The target was bacterial thioredoxin.

Target sequence: MSEEQMLILDDENFYNKTRSGLILVDFYADWCGPCKMLAPVLEAAAARLGSKATIAKLDIDASHKIAGSFQVTSVPTMILFKDGKEVNRLVGLRDEEAIVNFVLAAQ

Starting nanobody sequence: QVQLQESGGGLVQPGGSLRLSCAASGSILSDYVVGWYRQAPGKQRELVAAIFSYGSTYYADSVKGRFTISRDNAKNTVYLQMNSLKPEDTAVYYCTAVLDYSSPDYWGQGTQVTVSS

The predicted pose of the binder on its target:
């Protein structure tokens, strides 16, 4: 049930799931304390964004190809995609308001 | 080498208040995001409140309007003021401090809060 509330991306589905719309991808790792603290903040941000944008997650340890191709070298990193193109990124832990404003600025 | 020590837990009646304290050794707590997690028996640990280094806060929906997190930089201490307590707030409360992926996460030993019905 909780997995259906947030889109899970990997090396196999990344391009298909990100090619249209406004999608924020959280690049994370299980060993990353700030990433764990970010997770509930992202759920709150997703609820506020509603249909305006999708928030998705990608585990950098499980999906090396995609993480490498976007040169993600630290976690958490949130990359914003608009119609399949990276338009901006945030590195590090951010609060809910910062995330919502970051996404909406790209509308 | 940051050490976190929680205090202020205890037994309280429904509707009552408690203030939890998270005191840190050293002077670096102000750069960290400090969070309070809680874990009730048989439940998963959940983040209930956090205070960011620049002062903004996060609250879980279950505690909004009742809990307030604050920071006293002079005492290197973070507080969780818990008002209007309910039996479902019964849990062990843990203080944690996080900075970035390359820094250790710090955790306290936990303090028990029991709200008797």
């Amino acid at each position: 049930m909780s997995e259906e509330q947030m889109l899970i991306l990997d090396d196999e589905n990344f391009y298909n799931k990100t090619r249209s719309g406004l999608i924020l991808v959280d690049f994370y790792a299980d060993w990353c304390g700030p990433c764990k603290m970010l997770a509930p903040v992202l759920e709150a941000a997703a609820a506020r964004l509603g249909s305006k944008a999708t928030i998705a997650k990608l585990d950098i340890d499980a999906s090396h190809k995609i993480a490498g191709s976007f040169q993600v070298t630290s976690v958490p990193t949130m990359i914003l995609f608009k119609d399949g193109k990276e338009v901006n990124r945030l590195v590090g832990l951010r609060d809910e308001e910062a995330i919502v404003n970051f996404v909406l600025a790209a509308q | 080498q940051v050490q976190l020590q929680e205090s202020g837990g205890g037994l309280v009646q429904p509707g009552g208040s408690l203030r939890l304290s998270c005191a840190a050794s050293g002077s670096i707590l102000s750069d960290y995001v400090v969070g309070w997690y809680r874990q009730a028996p048989g439940k998963q640990r959940e983040l209930v409140a956090a205070i960011f280094s620049y002062g903004s806060t996060y609250y879980a929906d279950s505690v909004k309007g009742r809990f307030t997190i604050s920071r006293d930089n002079a005492k290197n201490t973070v507080y969780l003021q818990m008002n209007s307590l309910k039996p479902e707030d019964t849990a062990v409360y843990y203080c944690t401090a996080v900075l970035d992926y390359s820094s250790p996460d710090y955790w306290g030993q936990g303090t028990q809060v029991t709200v008797s019905s």

Every structure and every effect on binding described here came from computation, and none was measured.

## Trial 1: S56D

We begin with S56D, in the nanobody's CDR2 (numbering runs sequentially along each chain), which gave a large predicted loss. Ser56 had formed a hydrogen bond with the target's Asp95, whereas the variant could not be placed reliably. One carboxylate facing another would probably have repelled it. The starting design remained the baseline.

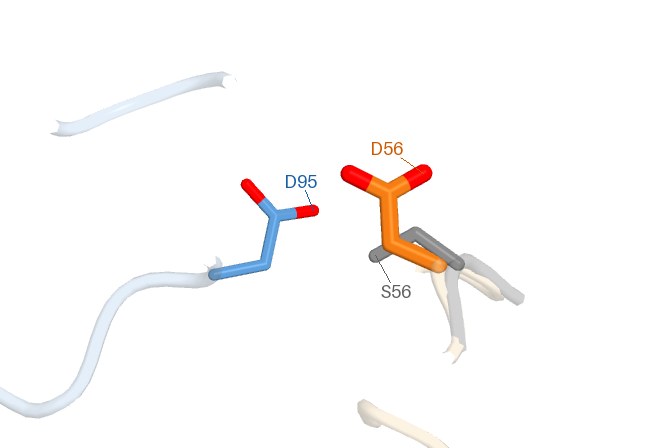
S56D laid onto the baseline pose, with the old side chain in gray, the new one in orange and target Asp95 in blue. Only one of the repeated predictions is pictured each time, with dashes for its possible hydrogen bonds; the text follows the consensus of the predictions, so the two can differ.

## Trial 2: V33P

V33P, in CDR1, ranked far worse than the baseline. Valine had rested against the target's hydrophobic Met37 and Leu93, and with proline no dependable binding mode emerged. Proline restricts the backbone and lacks an amide hydrogen, so it may have distorted this stretch of the binder.

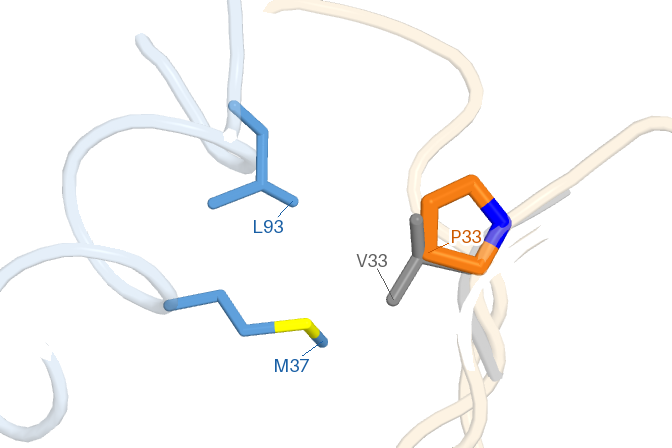
V33P overlaid on the baseline pose, beside target Met37 and Leu93.

## Trial 3: Y54K/Y58M

The CDR2 pair Y54K/Y58M was predicted to destabilize the complex severely. The binder's Tyr54 had only grazed target Arg94 and Asp95, while its Tyr58 had leaned on target Val41. The variant's position was uncertain, and this trial alone could not tell us which replacement did the damage.

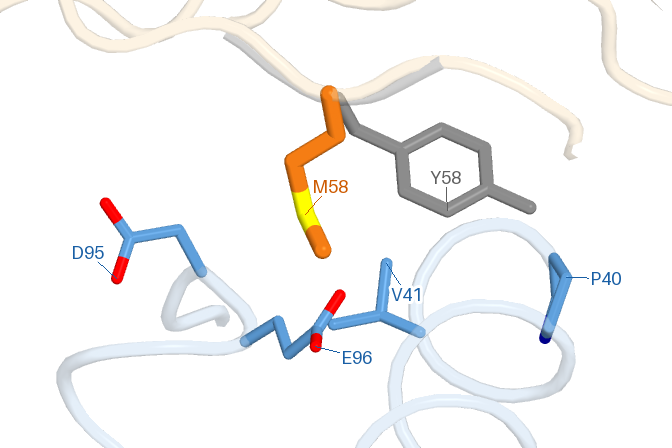
Y58M on the baseline pose, with target Pro40, Val41, Asp95 and Glu96.

## Trial 4: A50R

With A50R, also in CDR2, predicted affinity was much lower. Alanine had been just within reach of target Met37, and the arginine variant found no convincing fit. Notice that light contact need not mean spare room: a long, charged side chain was probably hard to accommodate against this nonpolar surface.

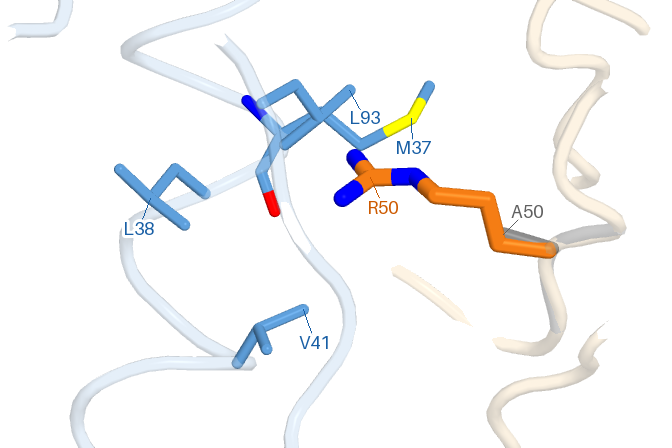
A50R superimposed on the baseline pose, near target Met37, Leu38, Val41 and Leu93.

## Trial 5: S56Y/L99F

Next came S56Y/L99F, which ranked far worse. Ser56 had donated a hydrogen bond to target Asp95, and Leu99, in CDR3, had brushed target Pro34. No trustworthy complex was obtained with the two aromatic rings. Crowding was plausible, though either replacement could have been responsible.

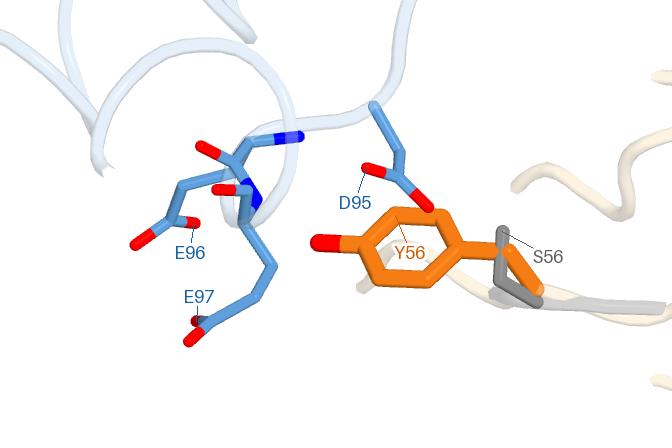
S56Y on the baseline pose, with target Asp95, Glu96 and Glu97.

## Trial 6: F52H

F52H brought a steep predicted loss. This CDR2 phenylalanine had lain along target Leu93, Arg94 and Asp95, but the histidine variant had no clear orientation. A smaller, more polar ring presumably covered that stretch less well.

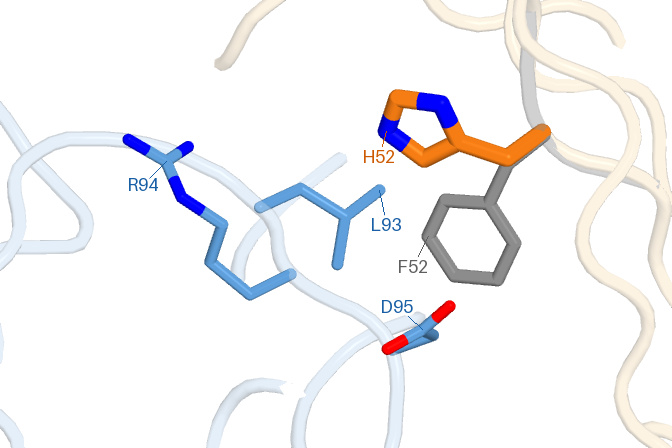
F52H overlaid on the baseline pose, against target Leu93, Arg94 and Asp95.

## Trial 7: Y58R

Predicted affinity was far lower with Y58R. The tyrosine ring had sat against target Val41, and arginine left the binding mode unresolved. Although acidic target residues lay nearby, the result suggested that a ring against the valine mattered more than a complementary charge.

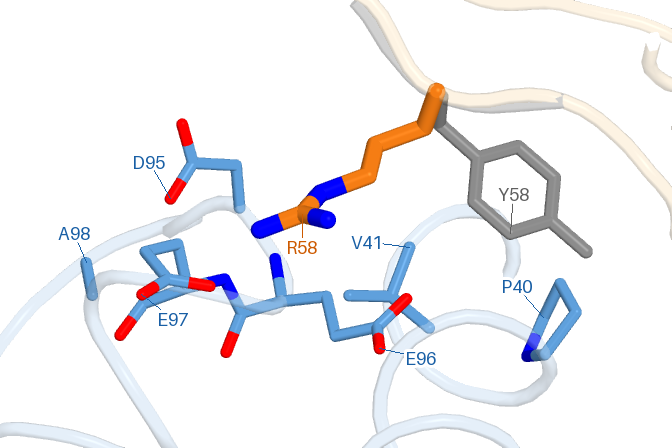
Y58R on the baseline pose, with target Pro40, Val41 and Asp95 through Ala98.

## Trial 8: S56Q

S56Q ranked far below the baseline. Glutamine could in principle have taken over serine's hydrogen bond to target Asp95, yet the variant could not be positioned with any certainty. Since glutamine is neutral, repulsion was unlikely to be the whole story at this position, and size probably counted too.

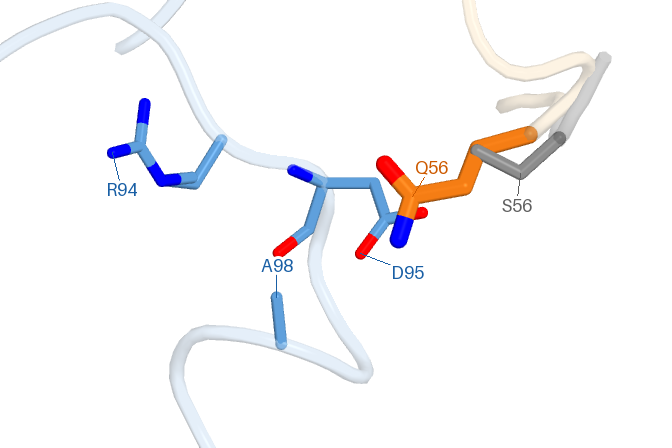
S56Q laid onto the baseline pose, near target Arg94, Asp95 and Ala98.

## Trial 9: D105R

Reversing a charge in CDR3 with D105R was predicted to destabilize the complex strongly. Asp105 had accepted a hydrogen bond from the backbone of target Gly33, and the variant gave no reliable arrangement. Arginine's side chain is longer and donates hydrogen bonds, so it was unlikely to fill that role.

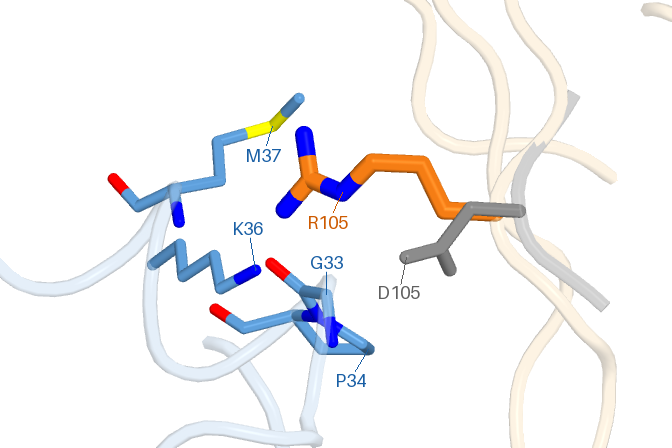
D105R on the baseline pose, with target Gly33, Pro34, Lys36 and Met37.

## Trial 10: Y54K

Y54K on its own produced a predicted gain and became the new baseline. Where tyrosine had skimmed target Arg94 and Asp95, lysine made no lasting contact, so the contacts did not explain the improvement. It did suggest that the loss in trial 3 had come from Y58M, alone or in combination.

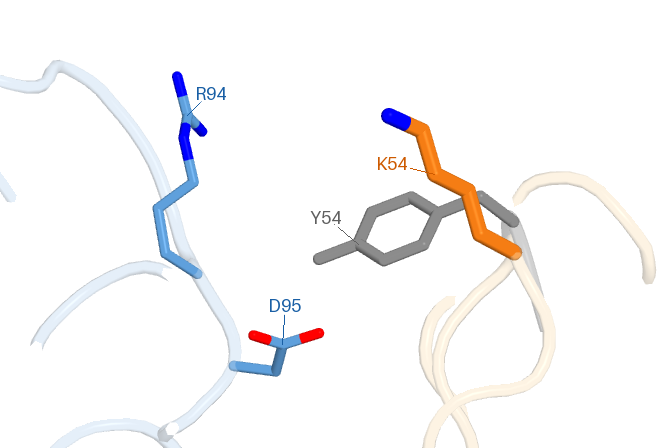
Y54K beside target Arg94 and Asp95.

## Trial 11: F52A/S56R

Against the baseline now carrying Lys54, F52A/S56R ranked far worse. It removed both the ring that had covered target Leu93 through Asp95 and the hydroxyl that had bonded to Asp95. You might expect arginine to pair with that aspartate, but no credible complex supported this, and the two replacements' effects could not be separated.

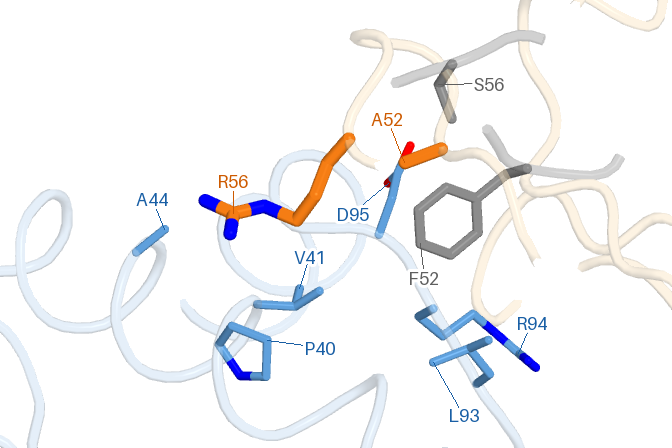
F52A/S56R with target Pro40, Val41, Ala44 and Leu93 through Asp95.

## Trial 12: V98A

A large predicted loss followed V98A. This CDR3 valine had nestled against target Gly33, Pro34 and Met37, and with alanine the binder's placement became doubtful. Trimming away the branches probably left too little side chain to fill the space.

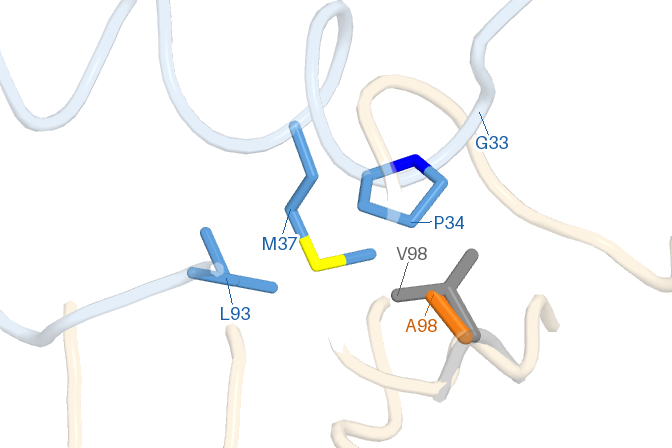
V98A overlaid on the baseline pose, with target Gly33, Pro34, Met37 and Leu93.

## Trial 13: F52W

With F52W, predicted affinity was higher, and Trp52 joined Lys54 in the baseline. Tryptophan kept phenylalanine's contacts with target Leu93, Arg94 and Asp95 and added a hydrogen bond to the Leu93 backbone. Recall that histidine, which can also donate a hydrogen bond, had fared badly here. The broad, largely nonpolar indole surface was therefore likely to be part of the benefit.

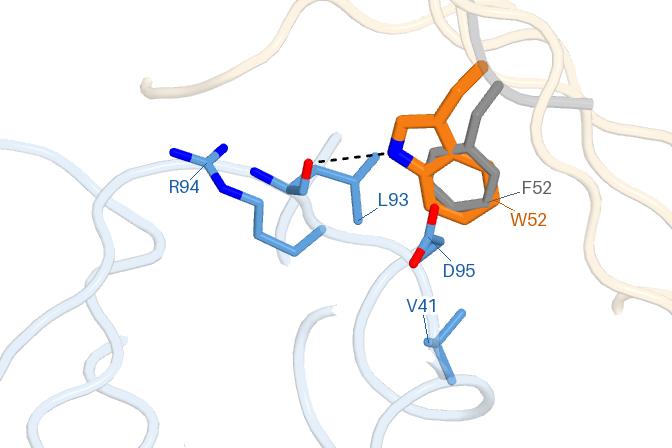
F52W among target Val41, Leu93, Arg94 and Asp95.

## Trial 14: V98F/D105T

V98F/D105T was predicted to destabilize the complex greatly. In the baseline, Val98 fitted against target Gly33, Pro34 and Met37, while Asp105 touched Gly33 and formed a salt bridge with target Lys36. The variant had no well-defined placement. Excess bulk, the missing negative charge, or both could have accounted for that.

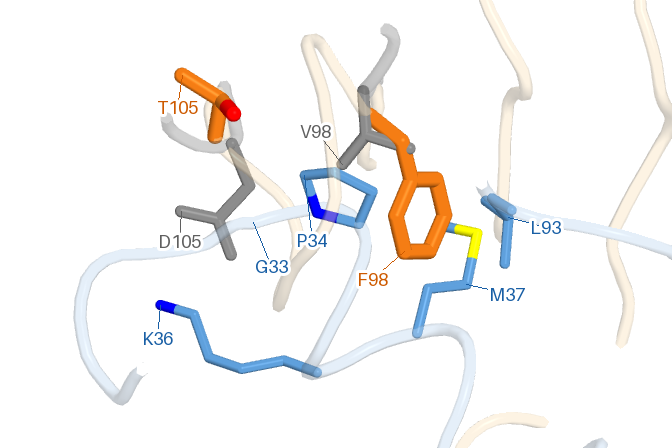
V98F/D105T on the baseline pose, with target Gly33, Pro34, Lys36, Met37 and Leu93.

## Trial 15: Y58F

Y58F ranked better and was carried forward. The ring still rested on target Val41, and the binder's framework residue Leu47 gained contact with target Met37. Unlike methionine or arginine, phenylalanine preserved the aromatic shape, and shedding the hydroxyl may have let the binder settle more comfortably on this nonpolar patch.

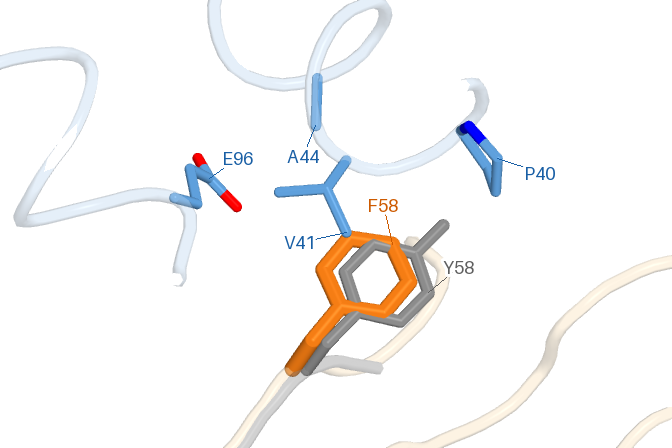
Y58F with target Pro40, Val41, Ala44 and Glu96.

## Trial 16: V98L

V98L gave much lower predicted affinity. Valine's fit against target Gly33, Pro34 and Met37 gave way to an uncertain binding mode, even though leucine is also hydrophobic. Taken with the alanine result, this pointed to a site that needed valine's particular size and branching.

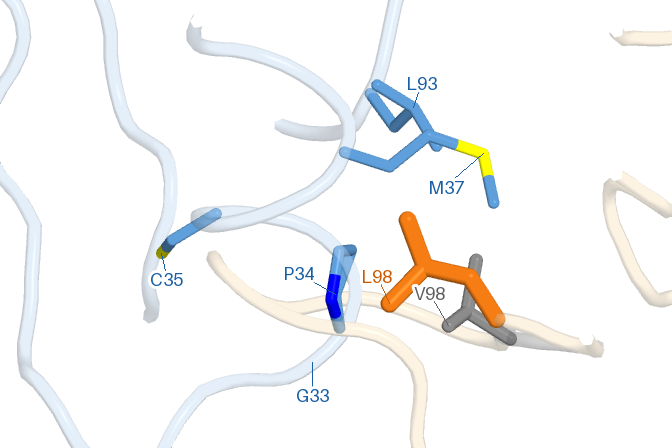
V98L laid onto the baseline pose, near target Gly33, Pro34, Cys35, Met37 and Leu93.

## Trial 17: V33N/K54Y

V33N/K54Y was predicted to stabilize the complex and became the baseline. Asn33 kept valine's contact with target Leu93 but not with Met37. Lys54 had scarcely reached target Asp95, whereas the restored Tyr54 lay against it and hydrogen-bonded to its side chain and backbone. Elsewhere, the binder's Trp52 gained contact with target Val41 and lost its hydrogen bond to Leu93, and binder Leu47 parted from target Met37.

Remember that tyrosine had done little here in the starting design. Its value may have depended on its changed neighbors, but neither replacement was tested alone on this background, so neither could take the credit.

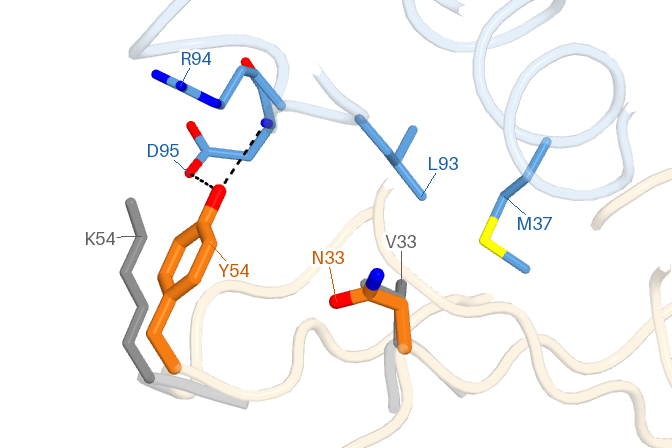
V33N/K54Y with target Met37, Leu93, Arg94 and Asp95.

## Trial 18: S103P

S103P, in CDR3, ranked far worse. The backbone of Ser103 had hydrogen-bonded to that of target Gly33, while proline merely grazed target Trp31. The binder's Ser102 also lost a hydrogen bond to the target's Val75 backbone, and binder Asp105 lost its salt bridge to target Lys36. New contacts from binder Ala50 to target Met37 and binder Phe58 to target Pro40 did not compensate. Proline, rigid and without an amide hydrogen, probably disturbed the surrounding loop.

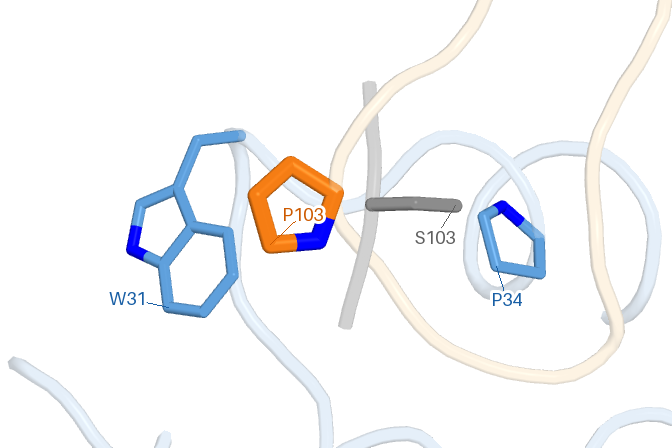
S103P beside target Trp31 and Pro34.

## Trial 19: N33W

N33W led to a heavy predicted loss. Asn33 had sat against target Leu93, and with tryptophan no dependable complex appeared. A position that had accepted valine and asparagine probably lacked room for an indole.

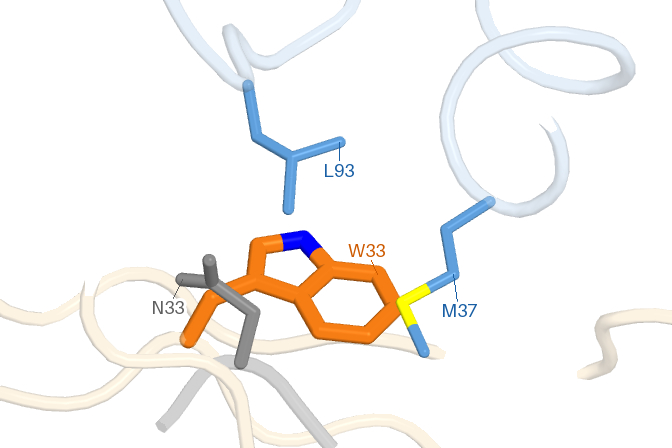
N33W overlaid on the baseline pose, with target Met37 and Leu93.

## What the predictions favored

The best design was the one from trial 17. It carried V33N/F52W/Y58F, with position 54 back at its original tyrosine, and it ranked far better than the start, with a confidently modelled interface.

Final sequence: QVQLQESGGGLVQPGGSLRLSCAASGSILSDYNVGWYRQAPGKQRELVAAIWSYGSTFYADSVKGRFTISRDNAKNTVYLQMNSLKPEDTAVYYCTAVLDYSSPDYWGQGTQVTVSS

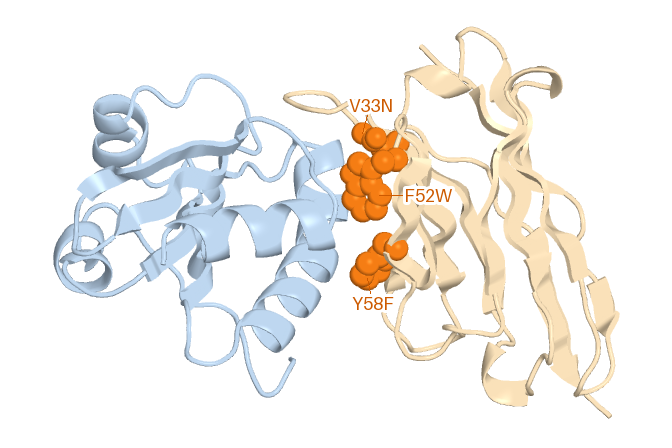
The whole final complex, with the target in pale blue, the binder in pale orange and the side chains that differ from the start as orange spheres.

So what did this target want? In CDR2, the predictions favored a broad aromatic ring at binder position 52, spanning target Val41 and Leu93 through Asp95, and phenylalanine at 58 against target Val41. The target's Asp95 was best met by a small hydrogen-bond donor, Ser56, joined in the final design by Tyr54. Outside that loop, a compact side chain at binder position 33 suited target Leu93, and framework Leu47, never varied, rested on target Pro40.

In CDR3, they favored valine at 98 against target Gly33, Pro34 and Met37, and aspartate at 105 beside target Lys36. Between these, the binder's Asp100, Ser102 and Ser103 made backbone hydrogen bonds with target Leu93, Val75 and Gly33, respectively, which argued for preserving the loop's shape.

On the binder, the predictions discouraged proline at 33 or 103, tryptophan at 33, arginine at 50, 58 or 105, a smaller side chain at 52, a larger or acidic one at 56, and resizing at 98. The predicted gains that could be traced to a single replacement and lasted to the end came from refining aromatic contacts already in place.